# Substitutions in a minibinder against an Apea-like HEPN domain-containing protein

The starting design was a helical minibinder of 66 residues, which could not be placed reliably on its target, a bacterial Apea-like HEPN domain-containing protein.

Target sequence: MLMLEEIYKSKKPQHSDYFNLRIQRGLSWFKKALELDQELEFKFISLWISFNSIYAQETEVRQDQQSLHQFLETLCQKDVEQKLQHIVWEKYSQPISTLLDSPYTDQGFWDYRHHKVSLESCREALDQQKQKIQKAVQERNLTEILLVIFNRLSTLHYQLMQGGATYQTSFNVKQLQDSCRVLAGLLPTFICILLENAATWDSGKPYYPVVQVS

Starting binder: SILAALRALGLSKVLENIKDVWDLEDDDESIFRFFSGSDSSGASSLRSLFERLGIEPDEETEEYFQ

The predicted pose of the binder on its target:
């Protein structure tokens, strides 16, 4: 709230104000998410909004894989203390492994269920993705693992927003728990890396900027 | 103090989450090291956070930024 008033006082926002807006929005949703330990669906939704605030697309194009890849790659390159590796390979390796094995978060599985591909094509795609994940783990290719993680989180979030799940069902509890653990570890680390590199981070205008309020 | 400033910003739960994830001690030095890392190039994520949120660091906190 205080930072929104500062932006309002500025009649001509600058590039650094867009970066600050992303950080402020991301922190606000992250703070809220940490109050929601008993409400996994709302916690996950809040964490995902926090991520989107930080990543903040500049166009209406949804889920641009190239932009997501570039964002995650830049984070990994700027992570001089290897904090992201600690989270992925050490602290949260088990919830990440579980998330990567779940068919409910796999877009290829849903493409088959929606009759976009044959069963044989679905099996081949699942096998290829499994081999890619195994290779990325073996080579410790952090960017590729993060890309798979966020694509699966995106699939889970999209299902919730489209009404594809019953509130407080036991069916999704493990996926939601693991997703929340992973995001709760990654997001503060993303913010830390962003803040360390704020002077050189290329931040355009968010698609939904601050507008004047009465 | 760094801890006091972060709590005043309403980041107490964020701070507890970071301490738990990284097994950090509840003191200013441990929190500063987490945000600054080993890079002495003159930029600290914590200094950047204070700057971007418009927070005036107290004298004790300014010593960490030196």
């Amino acid at each position: 709230m205080l930072m929104l008033e500062e932006i309002y006082k500025s009649k001509k926002p600058q590039h650094s104000d867009y970066f600050n807006l992303r950080i402020q929005r991301g922190l606000s949703w992250f703070k809220k998410a940490l109050e929601l330990d008993q409400e996994l669906e709302f916690k996950f939704i809040s964490l995902w909004i926090s991520f989107n605030s930080i990543y903040a697309q500049e166009t209406e194009v949804r889920q641009d894989q190239q932009s997501l890849h570039q964002f995650l790659e830049t984070l990994c390159q700027k992570d001089v203390e290897q904090k992201l590796q600690h989270i992925v390979w050490e602290k949260y390796s088990q919830p990440i492994s579980t998330l990567l094995d779940s068919p409910y978060t796999d877009q290829g599985f849903w493409d088959y269920r929606h009759h976009k591909v044959s069963l044989e094509s679905c099996r081949e795609a699942l096998d290829q993705q499994k081999q890619k994940i195994q290779k990325a783990v073996q080579e410790r290719n952090l960017t590729e693992i993060l890309l798979v993680i966020f694509n699966r989180l995106s699939t889970l979030h999209y299902q919730l927003m489209q009404g594809g799940a019953t509130y407080q069902t036991s069916f999704n509890v493990k996926q939601l728990q693991d997703s929340c653990r992973v995001l709760a570890g990654l997001l503060p680390t993303f913010i830390c890396i962003l803040l360390e590199n704020a002077a050189t981070w290329d931040s355009g205008k968010p698609y939904y900027p601050v507008v004047q309020v009465s | 103090s760094i801890l006091a400033a972060l709590r005043a910003l309403g980041l107490s739960k964020v701070l507890e989450n970071i301490k738990d994830v990284w097994d950090l001690e509840d003191d200013d030095e441990s929190i500063f090291r987490f945000f600054s890392g080993s890079d002495s190039s003159g930029a600290s994520s914590l200094r950047s956070l204070f700057e971007r949120l418009g927070i005036e660091p107290d004298e004790e906190t300014e010593e960490y930024f030196q």

All structures and effects on binding described here came from computation, not experiment. Each design was built on and compared with the parent, the best design up to that point.

## Design 1: G10D and F34I

The G10D and F34I double mutant was classified as reducing predicted affinity. It charged a binder loop and removed an aromatic ring from helix 3. Neither it nor the parent had a reliable pose, so contacts could not explain the loss.

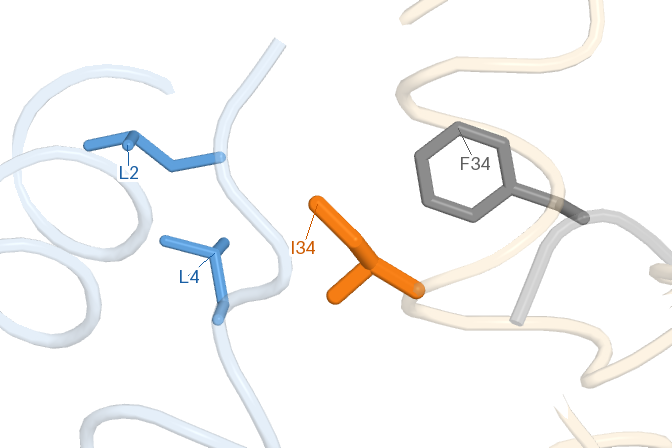
F34I near target Leu2 and Leu4, with the old binder laid onto the new pose (old side chain gray, new orange, target residues blue). Here and below, any dashes link polar atoms that lie close in one sampled model; some don't hold up in repeat predictions, and the text doesn't count them.

## Design 2: S44E

S44E appeared detrimental to modelled binding. It added a negative charge to binder helix 4, but the placement remained uncertain and the cause unclear.

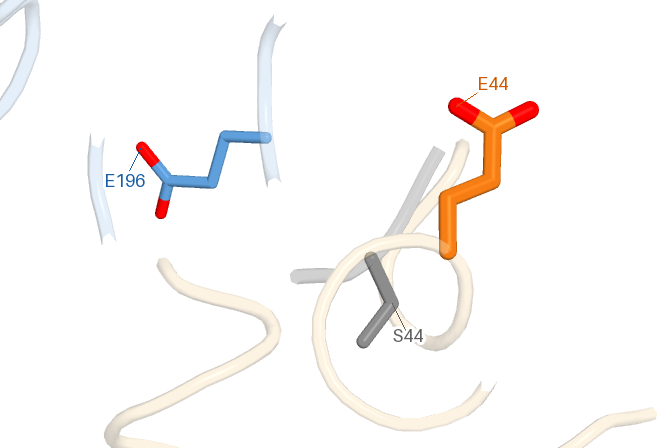
S44E beside target Glu196.

## Design 3: R52V

The R52V change greatly helped predicted binding, and this design became the parent. The binder now had a defined pose, in which Val52 of helix 4 packed against target Asn20, Ile23 and Gln24 and made a backbone hydrogen bond to Gln24. A compact nonpolar side chain probably suited the surface around Ile23 better than a long, charged arginine.

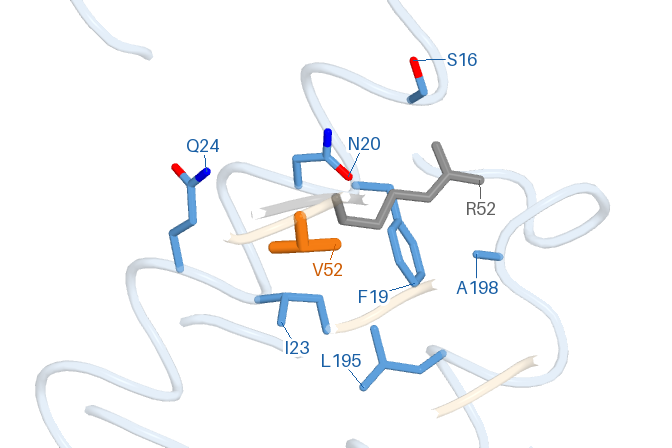
R52V among target residues including Asn20, Ile23 and Gln24.

## Design 4: F34Q

When introduced into this parent, F34Q severely impaired predicted binding. Binder Phe34 had rested against target Lys83 and formed a backbone hydrogen bond with it, whereas the variant had no reliable pose. A polar amide was probably a poor replacement for a ring lying against lysine's hydrocarbon stem.

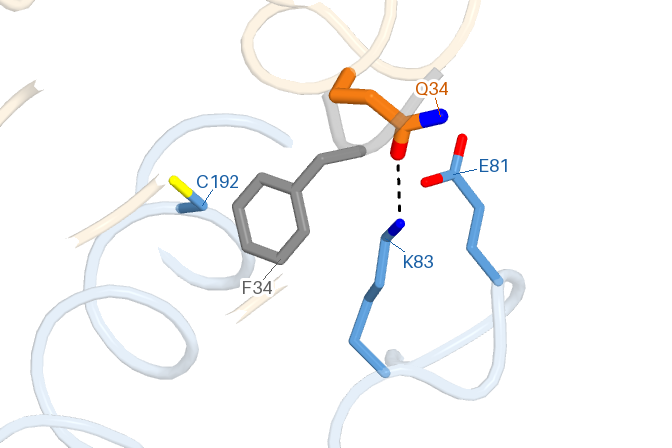
F34Q with target Glu81, Lys83 and Cys192.

## Design 5: D23G

The D23G mutant was predicted to be affinity-reducing. Asp23, in a binder loop, had formed a salt bridge with target Lys91, while glycine made no lasting contact. Binder Val21 and Trp22 picked up contacts with Lys91, apparently without making up for the charge pair, and binder Ser45 lost target Cys192.

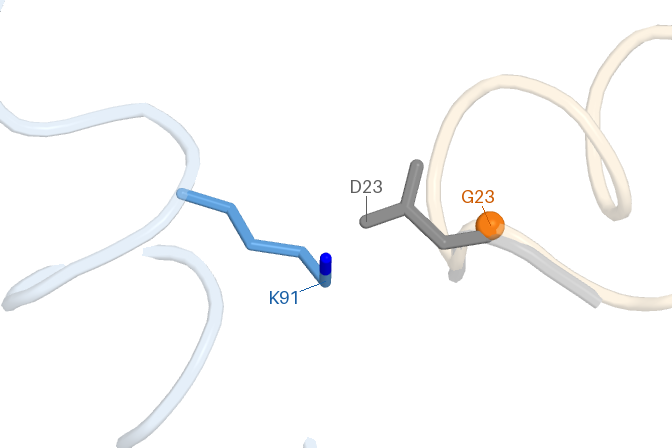
D23G beside target Lys91.

## Design 6: K13H

K13H appeared highly detrimental to computed binding. Both side chains, on binder helix 2, lay against target Leu34, while target Cys192 exchanged binder Ser45 for binder Phe34. These small shifts did not explain so large a loss.

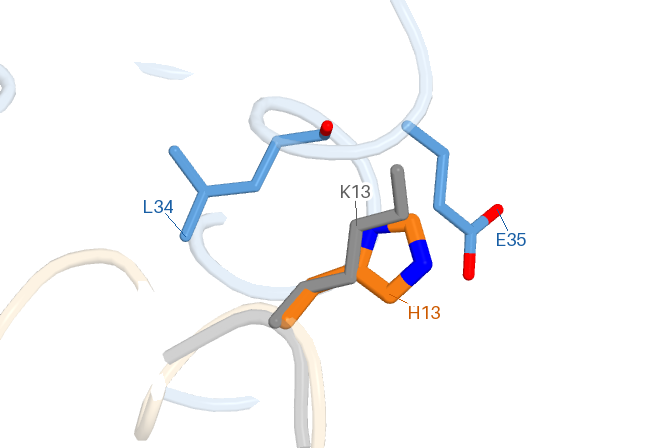
K13H with target Leu34 and Glu35.

## Design 7: S45L and L49F

Together, S45L and L49F badly hurt predicted binding. In binder helix 4, Leu45 kept target Leu195 and Glu196 but lost Cys192, while Phe49 kept target Leu195 and reached Leu27. Distant contacts also rearranged: some formed, but binder Ile18 left target Pro188 and binder Ser38 lost a hydrogen bond to target Glu81. The added bulk may have shifted the binder, though neither substitution was tested alone.

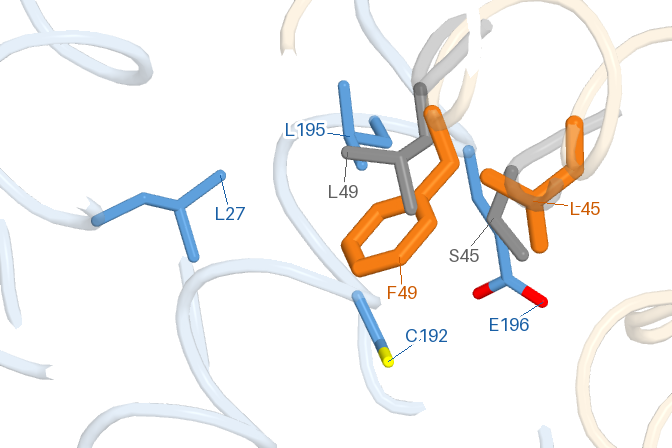
S45L and L49F with target Leu27, Cys192, Leu195 and Glu196.

## Design 8: S45A

Introducing S45A improved modelled binding, and it was carried forward with R52V. Binder Ala45 retained serine's contacts with target Leu195 and Glu196, while target Cys192 now met binder Phe34 instead. Alanine favors helices and lacks serine's hydroxyl, which plausibly suited a close approach to Leu195.

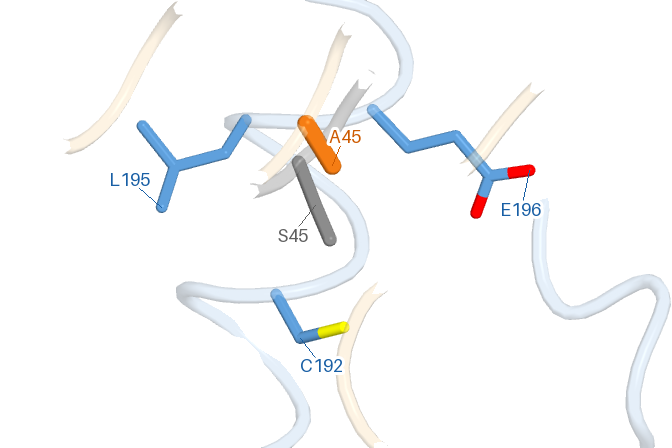
S45A with target Cys192, Leu195 and Glu196.

## Design 9: V52D

The V52D mutant was classified as sharply reducing predicted affinity. Valine had fitted against target Asn20, Ile23 and Gln24, but with aspartate the binder could no longer be placed confidently. Taken with the original arginine, this suggested that the patch disfavored charge of either sign.

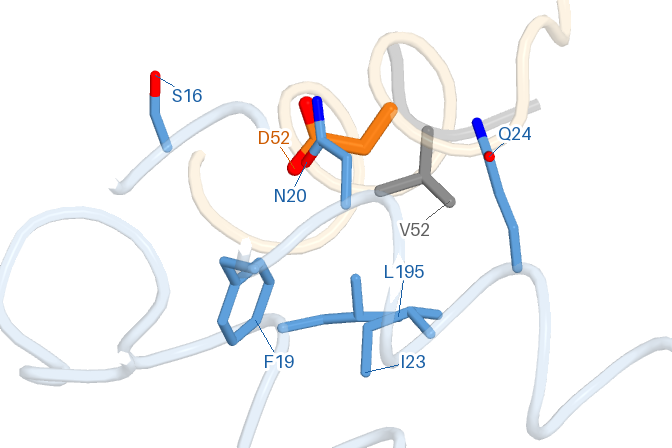
V52D laid onto the parent's pose, near target Asn20, Ile23 and Gln24.

## Design 10: K13Q

K13Q appeared very damaging to modelled binding. In this parent, binder Lys13 touched target Leu34 and Glu35, and glutamine kept only Leu34. Losing a positive charge near acidic Glu35 may have outweighed a new backbone hydrogen bond from binder Asp20 to target Lys91. That would also fit the result with histidine, which is mostly uncharged.

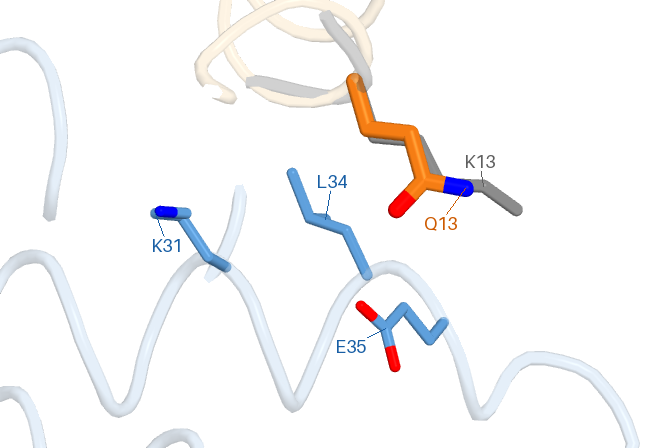
K13Q with target Lys31, Leu34 and Glu35.

## Design 11: G10W

The G10W change hurt predicted binding severely. Gly10, in a binder loop, had only grazed target Lys31, whereas tryptophan packed against it and added a backbone hydrogen bond. Binder Glu51 also reached target Pro13, but binder Val14 lost target Leu34. The loop may have needed glycine's backbone freedom to seat helix 2.

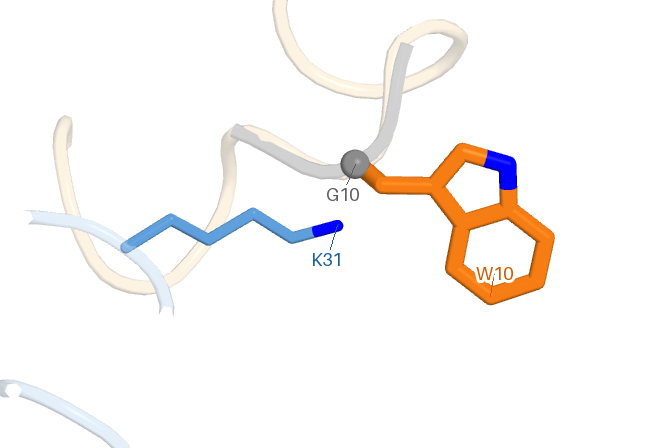
G10W beside target Lys31.

## Design 12: K13M and L49I

When introduced together, K13M and L49I greatly impaired computed binding. Binder Lys13 had contacted target Leu34 and Glu35, and binder Leu49 target Leu195, but the variant had no dependable pose. Removing the charge fitted the earlier losses at position 13, although a beta-branched isoleucine in helix 4 could also have contributed.

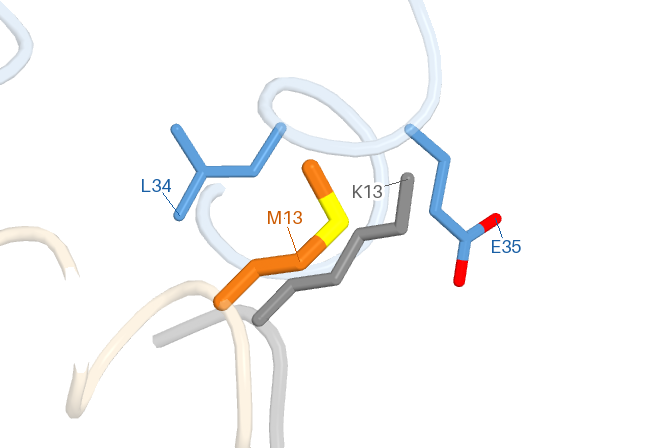
K13M with target Leu34 and Glu35.

## Design 13: V52L

The V52L mutant was predicted to be roughly affinity-neutral, so the parent kept valine. Leucine held on to target Asn20 and Ile23 but lost Gln24, while binder Leu9 and Leu53 gained contact with target Met1. Nonpolar character seemed to matter more here than exact shape.

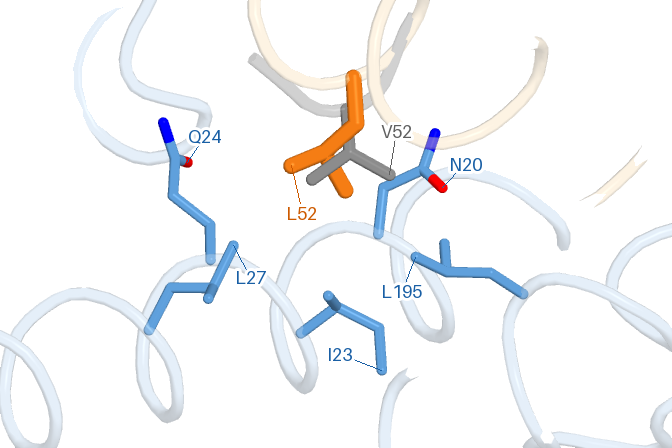
V52L among target residues including Asn20, Ile23 and Gln24.

## Design 14: G10Y

G10Y appeared strongly detrimental to predicted binding. Like glycine, tyrosine only brushed target Lys31, so the contacts offered no explanation. As with tryptophan, the cost may have lain in the binder's own loop geometry.

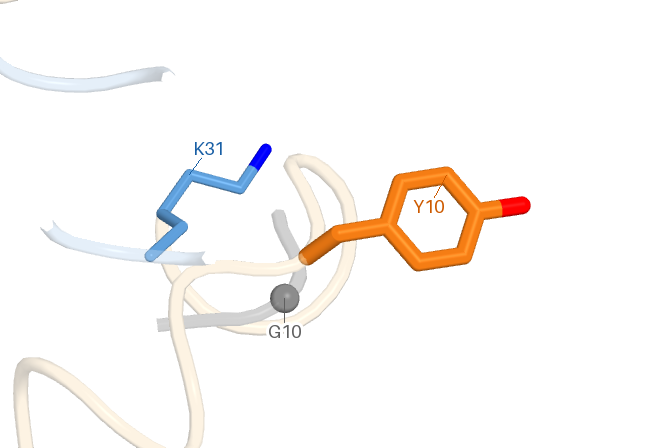
G10Y beside target Lys31.

## Design 15: L9A and S48I

The L9A and S48I changes helped predicted binding, and both entered the parent. Binder position 9, in helix 1, hardly met target Lys31 before or after. Binder Ser48 had touched only target Leu195, whereas isoleucine also reached His15 and Ala198, and binder Phe35 gained contact with Leu195. Broader nonpolar packing was a plausible cause, but the two substitutions were not separated.

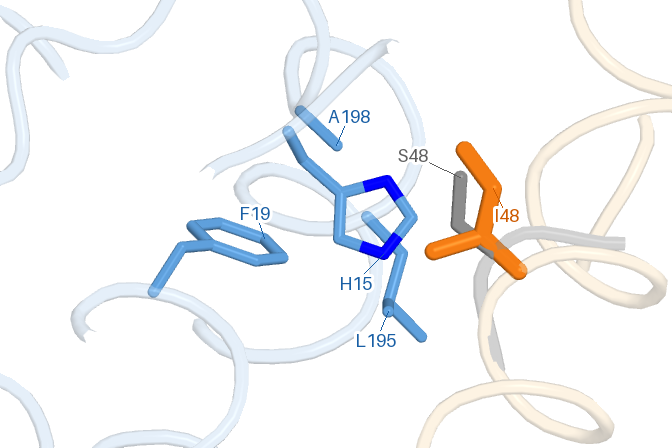
S48I with target His15, Phe19, Leu195 and Ala198.

## Design 16: A9Q and S38H

Introduced together, A9Q and S38H had little effect on modelled binding and were not kept. Binder Gln9 gained a backbone hydrogen bond to target Lys31, while binder His38 lost serine's hydrogen bonds to target Glu81. Binder Phe35 moved from target Leu195 to Cys192. Gains and losses may have cancelled.

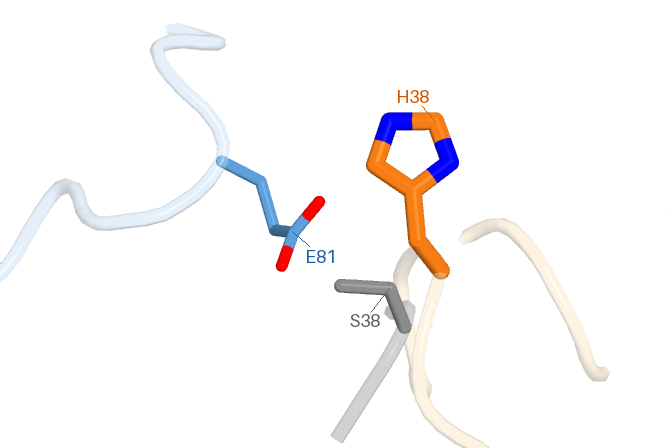
S38H beside target Glu81.

## Design 17: F34M

The F34M change was about neutral for predicted binding, and the parent stood. Methionine preserved the packing and backbone hydrogen bond with target Lys83 but lost Cys192. Binder Trp22 shifted from target Lys83, His86 and Ile87 to Pro188 and Thr189, and binder Val21 reached target Gly185. Set against glutamine, this suggested that hydrophobicity mattered more than the ring.

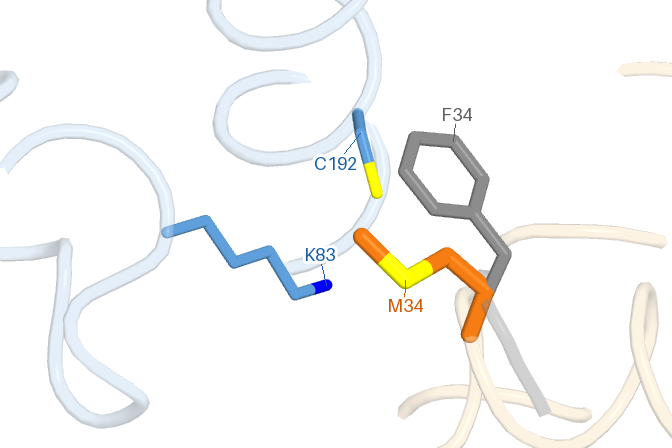
F34M with target Lys83 and Cys192.

## The best design

The best design carried L9A, S45A, S48I and R52V. Its predicted binding was far better than that of the start, and its interface was confidently modelled.

Final binder: SILAALRAAGLSKVLENIKDVWDLEDDDESIFRFFSGSDSSGASALRILFEVLGIEPDEETEEYFQ

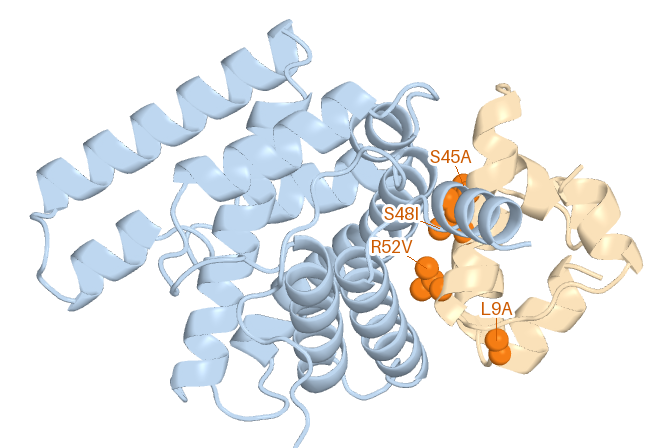
The whole final complex, with the target pale blue, the binder pale orange and side chains that differ from the start as orange spheres.

## What this target wants from a binder

The predictions favored a nonpolar face on binder helix 4: valine or leucine at position 52 against target Asn20 and Ile23, with binder Ala45, Ile48 and Leu49 around target Leu195. In helix 3, they favored phenylalanine or methionine at position 34 against target Lys83. Binder Val14, Ile18, Val21 and Trp22 added packing from helix 2, though they were never varied.

Charge was favored where the target offered an opposite one, with binder Lys13 near target Glu35 and binder Asp23 near target Lys91. The predictions argued against removing those charges or replacing binder Gly10. They also disfavored charge at binder position 52, glutamine at 34, and enlarging 45 and 49 together.